Researcher: The target is a DUF4288 domain-containing protein from Bacteroidota, possibly just one domain of it: MTKLPEGMNWYLAKLVYQIVTGEGRHMPQFDIQYRLIRAEDTSWALEKAQILGKMGETSFSNVKNELVRWKFLAVEDISRIASLDDGEQVYGQIVEPGDPGEYVAMTRAKARRILEARAIGE

The starting design is a 91-residue minibinder: RYEDLDLNLKIRREDDDDFFAVRISVSDDADGGFPRLEVTSPDGEEYTLVVPALDDGADYVAVALEDEDGNLNFFRVYLDEDTVVLTLRDN

This is the structural model for those sequences.
């Protein structure tokens, strides 16, 4: 459903989880999830996002019988989406990485993987 | 057992004047577990009530109710009210 009730706005919430394995002695991993939220204002959108983040906490046992947990850290960002149409921006982020050359190389590598998947899956 | 919050709720559907009452106690140490409470109506309908951790000094708590079809409704439950009515809408 893409239509908004009167008085509502779309928001995009960025939820960040830490993935904890065993007693937390493994290399930490993080899961970034984006959620669309309808709300009258940003304050309510943030509160809904915090609930959704907590609801998303989960756990399971891996093949080594270690408990793997998604621990909700925070709503890192919340922003209003002005328009939900073809070509419109729904999310933007300015980053200042510690190693810009590495960032550029990684970005191009990710883009190349997308192109390789298209060539195979056609 | 330590209790920080005691909620008296009346749950009803958007098209129905009838409601059922639920009383809920929420612990101050919910950080380790996210309170998820199963609630069954007199008609046998099941709901999941989700109450996140509380901020000190808040005048309300935000809660979510999920029905059997997965519809999720969000409410502000003001703490200065004796009983709060929650009206569920299908999404």
């Amino acid at each position: 459903m893409t239509k908004l009730p009167e008085g509502m706005n779309w928001y995009l919430a960025k939820l960040v989880y830490q993935i904890v394995t065993g007693e937390g002695r493994h290399m930490p991993q993080f899961d970034i999830q984006y959620r669309l939220i309808r709300a009258e204002d940003t304050s309510w959108a943030l509160e809904k996002a915090q609930i959704l983040g907590k609801m998303g906490e989960t756990s399971f046992s891996n093949v080594k019988n270690e408990l793997v947990r998604w621990k909700f850290l925070a709503v890192e960002d919340i922003s209003r989406i002005a328009s939900l149409d073809d070509g419109e921006q729904v999310y933007g982020q300015i980053v200042e990485p510690g190693d810009p050359g590495e960032y550029v190389a990684m970005t191009r590598a990710k883009a190349r993987r997308i192109l390789e998947a298209r060539a195979i899956g056609e | 057992r330590y209790e920080d919050l005691d909620l008296n709720l009346k749950i009803r559907r958007e098209d129905d004047d009838d409601f059922f009452a639920v009383r809920i106690s929420v612990s101050d140490d919910a950080d380790g577990g996210f309170p998820r409470l199963e609630v069954t109506s007199p008609d046998g309908e099941e709901y999941t009530l989700v109450v996140p951790a509380l901020d000190d000094g808040a005048d309300y708590v935000a809660v979510a109710l999920e029905d059997e079809d997965g519809n999720l409704n969000f409410f502000r439950v003001y703490l200065d009210e004796d009983t709060v009515v929650l009206t569920l809408r299908d999404n």

How does it sit?

Modeller: Its strands lie against a helical stretch of the target. Binder F74 packs on target W44, K48, I51 and L52. Binder A62 and R76 also meet W44, while Y60 hydrogen-bonds to target E47. Further along, binder V50, L72 and R36 reach target M55, and binder F34 rests on target K54. Every structure and outcome here is predicted, with no binding measured.

Researcher: Take the best design so far as the template. Binder loop residue F34 touches target K54, and F74, on strand 6, touches four helix residues. Do F34L and F74K together weaken or strengthen binding?

Modeller: They greatly weaken predicted binding, leaving no reliable pose. A charged lysine probably suits that largely hydrophobic patch poorly, though F34L may contribute.

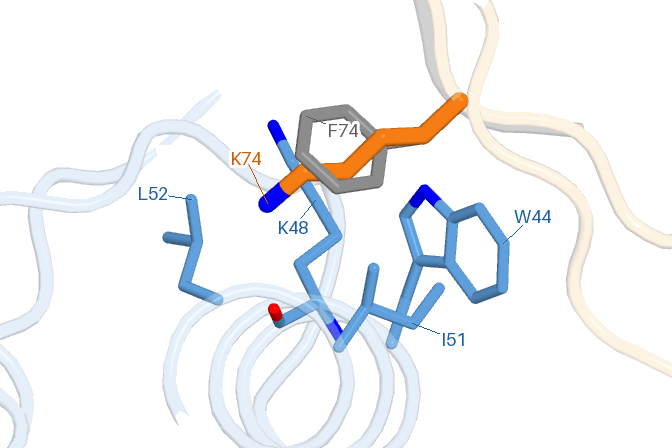
F74K laid onto the template's pose by target W44, K48, I51 and L52, with the old side chain gray, the new orange and the target blue. The close-ups each come from a single predicted structure, whose polar contacts are dashed; the text goes by what most predictions agree on, which may be fewer bonds.

Researcher: On binder strand 4, V50 packs against target I51 and M55, and P52 grazes I51. What's the outcome of V50A with P52I?

Modeller: A predicted reduction. The mutant has no dependable placement, so contacts can't explain the loss or assign it to either mutation.

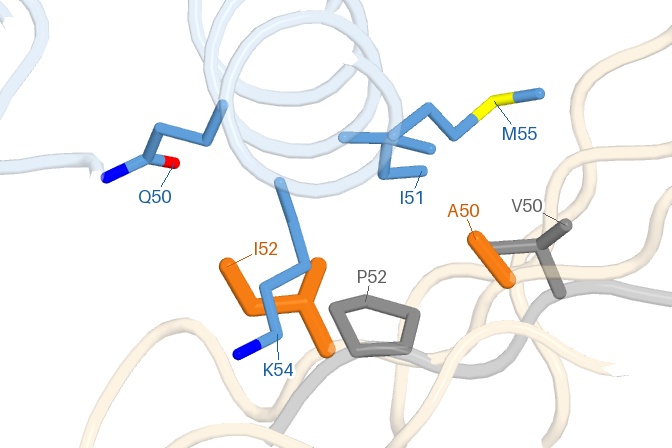
V50A and P52I near target Q50, I51, K54 and M55.

Researcher: Binder L5, on strand 1, has no steady contact, while Y60, on strand 5, packs on and hydrogen-bonds to target E47. Rank L5I with Y60H against the template.

Modeller: The mutant is predicted to be stronger and becomes the template. H60 keeps both interactions, and I5 still has no steady partner. A compact hydrogen-bonding ring may suit the glutamate, but neither mutation is isolated.

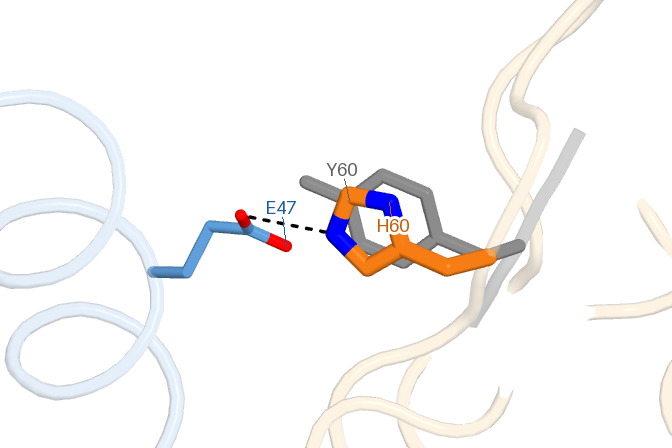
Y60H beside target E47.

Researcher: Binder F74 covers its helix patch, and neighbouring F75 brushes target W44. Say we introduce F74S and F75M. Gain, loss or no real change?

Modeller: A large predicted loss, with no credible pose. Serine probably leaves the patch uncovered, although F75M could also matter.

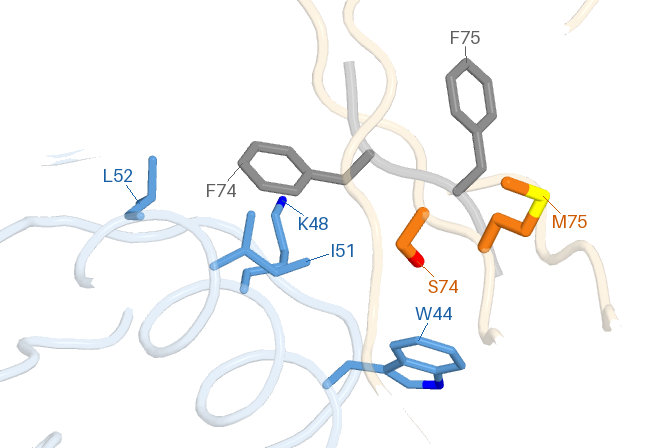
F74S and F75M by target W44, K48, I51 and L52.

Researcher: Binder L72, on strand 6, packs against target M55. Would L72I be preferred over the template?

Modeller: No, neither is predicted to bind better, so L72 stays. Isoleucine keeps the contact, and binder E66 also reaches M55. Similar size and hydrophobicity probably make the two interchangeable.

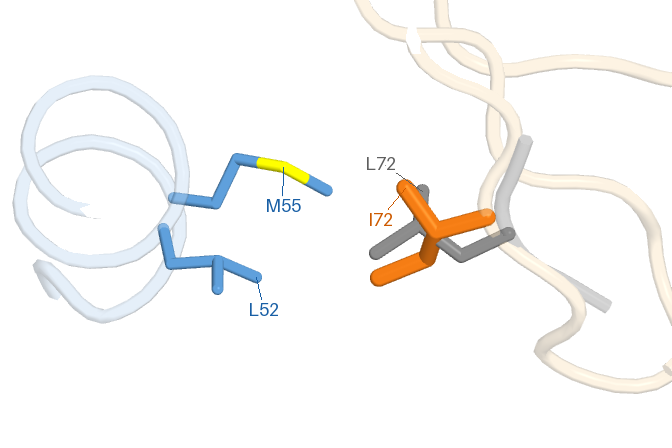
L72I near target L52 and M55.

Researcher: Binder G33 and T83 lie in loops without steady target contacts. Do G33N and T83V weaken or strengthen binding?

Modeller: They weaken it in the prediction. Neither new residue engages the target, and binder V50 gains packing on target I51, so contacts don't explain the drop.

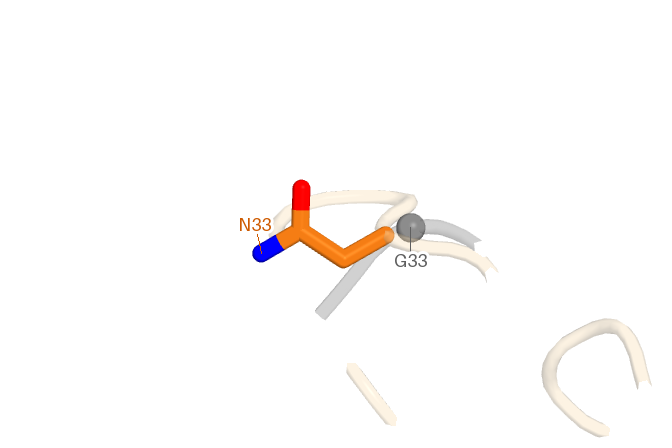
G33N, with no target residue close enough to draw.

Researcher: Binder A62, on strand 5, packs against target W44. What's the outcome of A62S?

Modeller: Predicted binding falls. Serine hydrogen-bonds to target E47 and touches E47 and I51, but leaves W44. The hydrogen bond apparently doesn't repay losing nonpolar contact with the tryptophan.

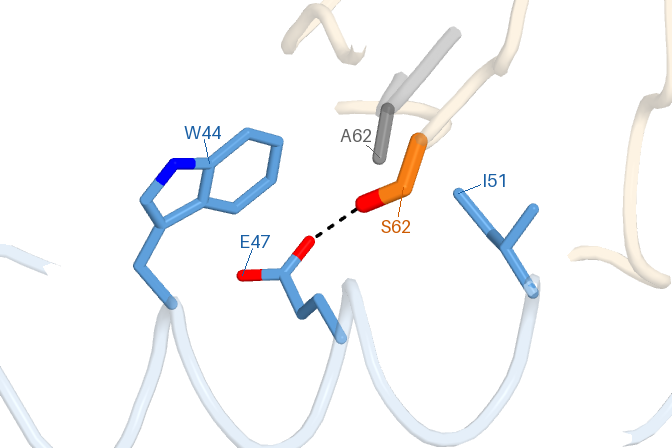
A62S among target W44, E47 and I51.

Researcher: Binder F34 now lies on target I51 and K54, and terminal N91 skims target R38. How does F34E with N91Q rank against the template?

Modeller: The template is predicted to bind more strongly. E34 forms a salt bridge with K54 but loses I51, and Q91 has no steady contact. An exposed charge pair may be worth less than aromatic packing, though the two mutations can't be separated.

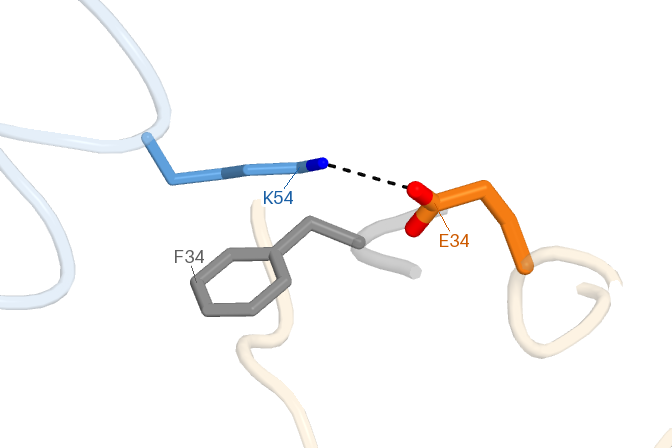
F34E beside target K54, with the old binder laid onto the new pose.

Researcher: Binder H60 packs on and hydrogen-bonds to target E47. Say we make H60R: gain, loss or no real change?

Modeller: A heavy predicted loss, and the pose becomes uncertain. Although arginine complements glutamate's charge, it may be too long and flexible for a spot where histidine and tyrosine rings fit.

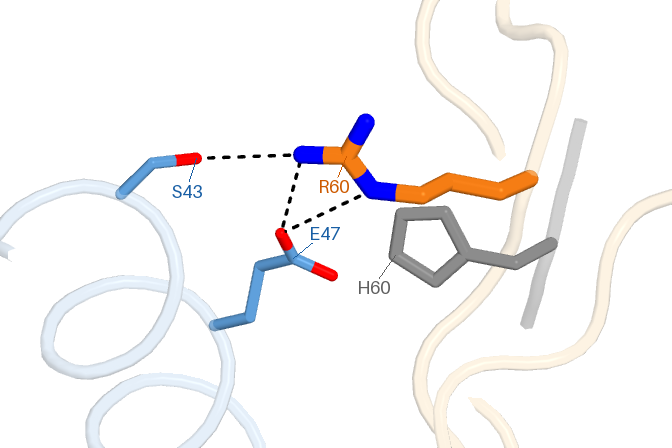
H60R near target S43 and E47.

Researcher: Binder F75 grazes target W44, while R76 packs on it and forms a salt bridge with target D41. Would F75W with R76K be preferred?

Modeller: No, the prediction favors the template. W75 still only grazes W44, and K76 keeps the packing but loses the bridge, while binder A62 picks up target I51. Lysine's shorter reach may be responsible, but so may the bulkier W75.

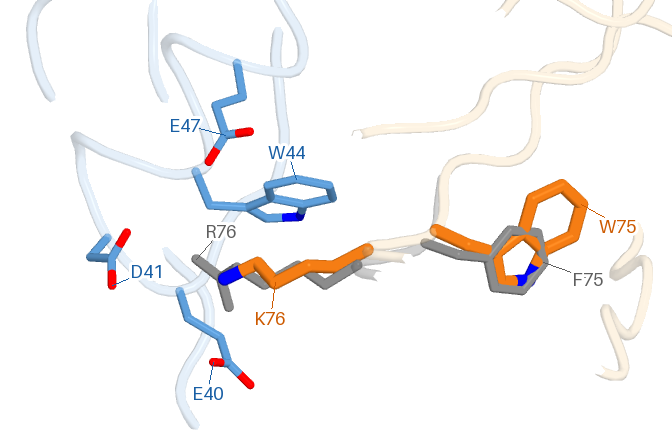
R76K and F75W near target E40, D41, W44 and E47.

Researcher: Binder F34 rests on target I51 and K54, and A62 on target W44. Do F34H and A62L weaken or strengthen binding?

Modeller: Predicted binding weakens sharply, with no trustworthy pose. Leucine may crowd the helix, or the more polar histidine may pack less well.

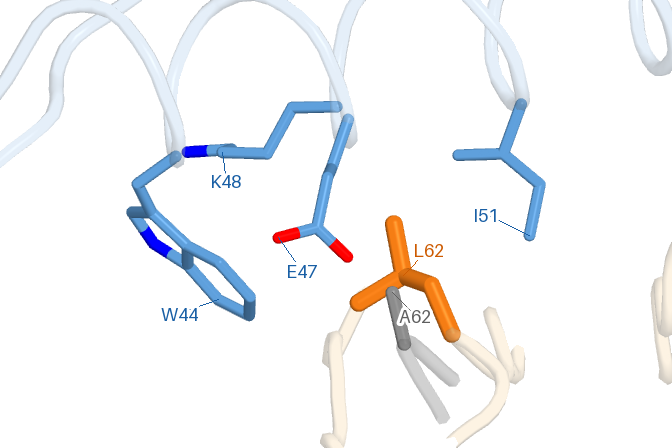
A62L among target W44, E47, K48 and I51.

Researcher: Binder P52 now packs on target I51, and A62 on target W44. What's the outcome of P52L with A62V?

Modeller: A predicted improvement, and both enter the template. Binder L52 covers target Q50 and I51, while V62 spans W44, E47 and I51. Binder V50 gains I51 and A64 gains target M55, as F34 loses I51 and L72 loses its M55 packing. Modest added hydrophobic bulk probably fills the interface better, though the credit can't be divided.

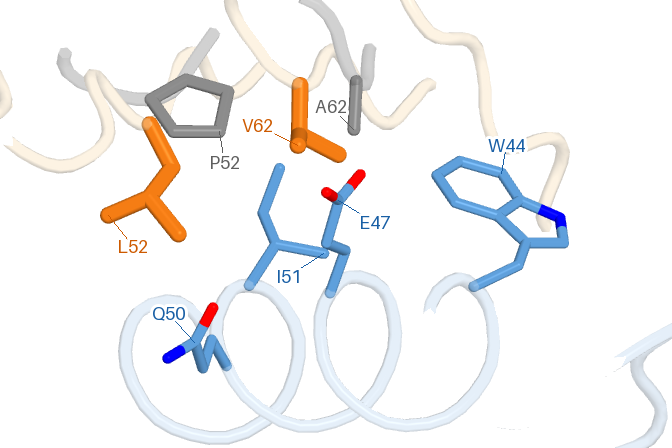
A62V and P52L against target W44, E47, Q50 and I51.

Researcher: Binder L72 now only brushes target L52 and M55. R76 packs on target W44, hydrogen-bonds to S43 and forms a salt bridge with E47. Rank L72F with R76H against the template.

Modeller: The template is far stronger in the prediction. F72 reaches target K48, I51 and L52, but H76 keeps only a hydrogen bond to E47. The pose shifts: binder F74 gains E47, while binder L52 loses Q50, V62 loses W44 and H60 loses its hydrogen bond. The added ring or the missing arginine may pull the sheet out of position.

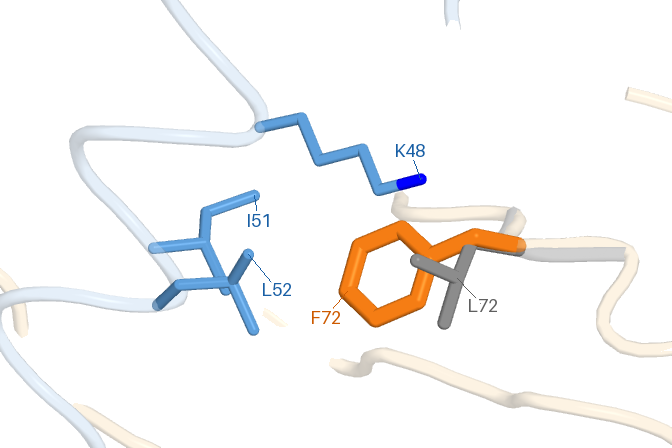
L72F by target K48, I51 and L52, with the old binder laid onto the new pose.

Researcher: Binder F74 still spans target W44, K48, I51 and L52. Say we make F74L alone: gain, loss or no real change?

Modeller: A large predicted loss. Leucine keeps three partners but misses W44. Binder L54 and L72 gain contacts, while binder V50, L52 and A64 lose some. Hydrophobicity alone seems insufficient, since the ring probably supplies the reach to the tryptophan.

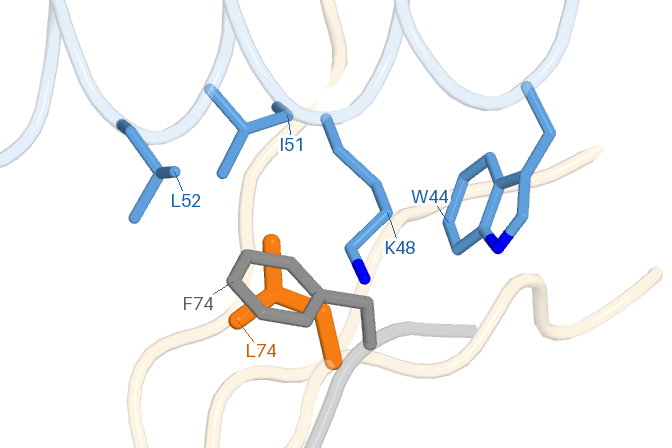
F74L against target W44, K48, I51 and L52.

Researcher: Binder R36, on strand 3, now just skims target M55. Would R36K be preferred?

Modeller: No, they are predicted to be about equal, and R36 stays. Lysine skims M55 too, so either long, positive side chain seems adequate here.

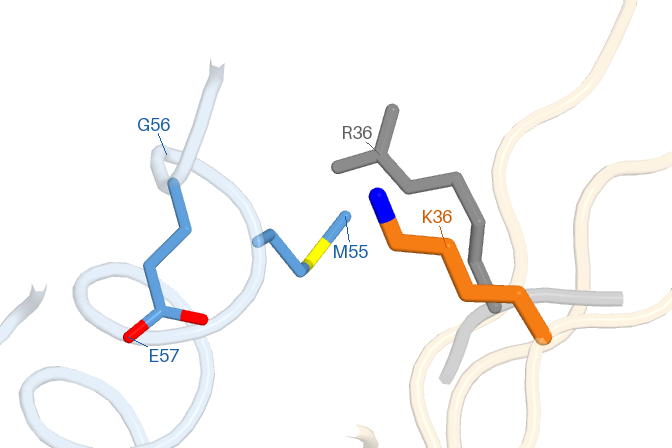
R36K near target M55, G56 and E57.

Researcher: Besides R36's light touch on target M55, binder loop residue L54 packs on target E47. Do R36L and L54Y weaken or strengthen binding?

Modeller: The pair weakens predicted binding. Y54 adds a hydrogen bond to E47, but L36 has no steady contact and binder A64 loses M55. Poorer coverage of the methionine may outweigh the new bond.

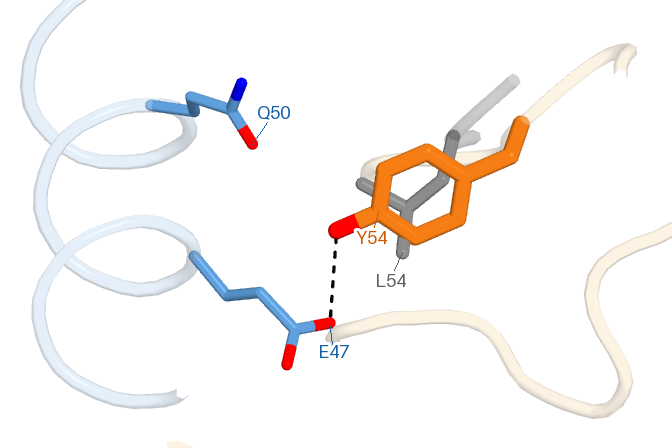
L54Y beside target E47 and Q50.

Researcher: Binder F75, on strand 6, makes only glancing contact with target W44. What's the outcome of F75I?

Modeller: A reduction is predicted. Isoleucine makes the same glancing contact, so the interface doesn't explain it. F75 may instead support the binder's own fold.

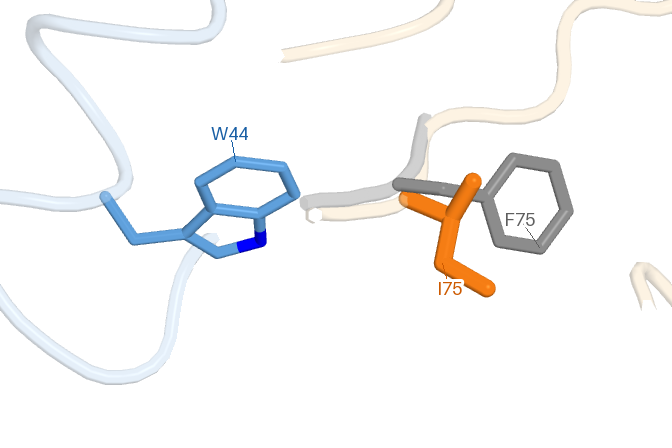
F75I near target W44.

Researcher: Binder V50 packs against target I51 and M55. Rank V50S against the template.

Modeller: The mutant comes out stronger in the prediction and becomes the template. Serine hardly touches either residue, but binder F34 regains I51 and R36 packs on M55. A smaller side chain may let those neighbours settle closer, although the earlier V50A, paired with P52I, brought no gain.

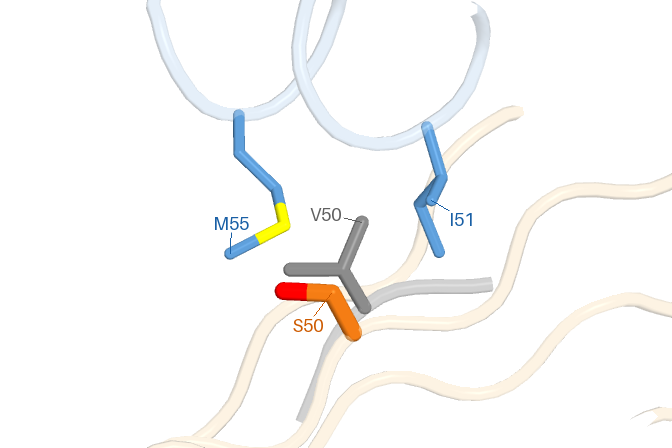
V50S by target I51 and M55.

Researcher: Binder L52 packs on target Q50 and I51, and F74 holds its usual patch. Say we introduce L52Y and F74Q: gain, loss or no real change?

Modeller: A severe predicted loss, without a convincing pose. Polar glutamine is probably a poor substitute for the ring, in line with the other F74 replacements, and tyrosine may add crowding.

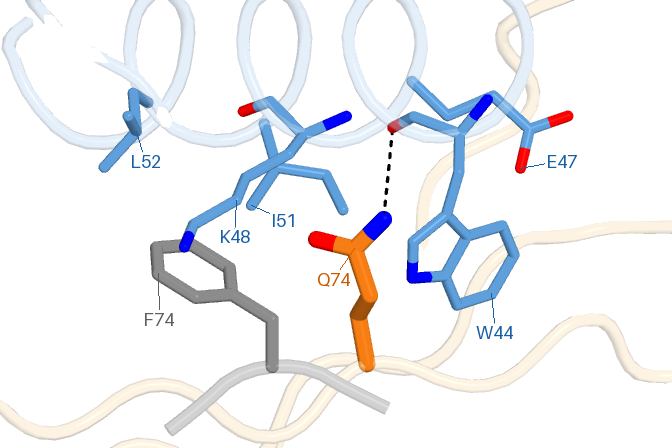
F74Q among target W44, E47, K48, I51 and L52.

Researcher: Which design is best overall?

Modeller: The one carrying L5I, V50S, P52L, Y60H and A62V. It is predicted to bind far better than the start, with a confidently modelled interface: RYEDIDLNLKIRREDDDDFFAVRISVSDDADGGFPRLEVTSPDGEEYTLSVLALDDGADHVVVALEDEDGNLNFFRVYLDEDTVVLTLRDN

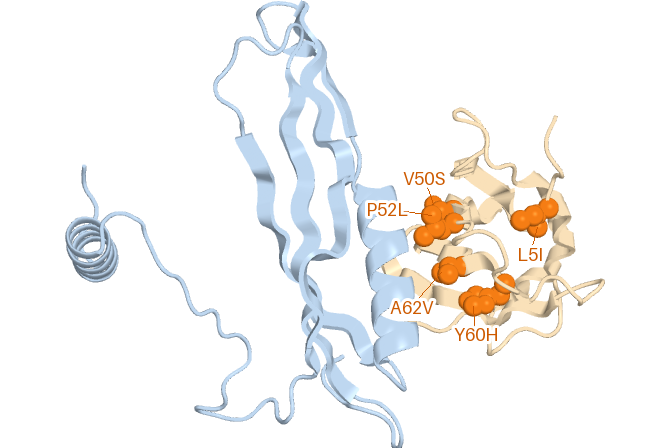
The final complex, with the target pale blue, the binder pale orange and side chains that differ from the start as orange spheres.

Researcher: What does this target want from a binder?

Modeller: The predictions favor close, mostly nonpolar coverage of target W44, I51 and M55. On the binder, that means phenylalanine at 74, with valine at 62 and leucine at 52, a pair that helped together. F34, R36 and A64 cover the M55 end, with a small serine at 50 apparently making room. Target E47 is best met by histidine at binder position 60 and arginine at 76, which also reaches target S43 and W44.

The predictions argue against replacing binder F74 or F75, putting arginine at 60 or serine at 62, and, less certainly, going larger than valine at 62. They also discourage trading packing for a hydrogen bond or salt bridge, since mutants that did so fell behind their templates.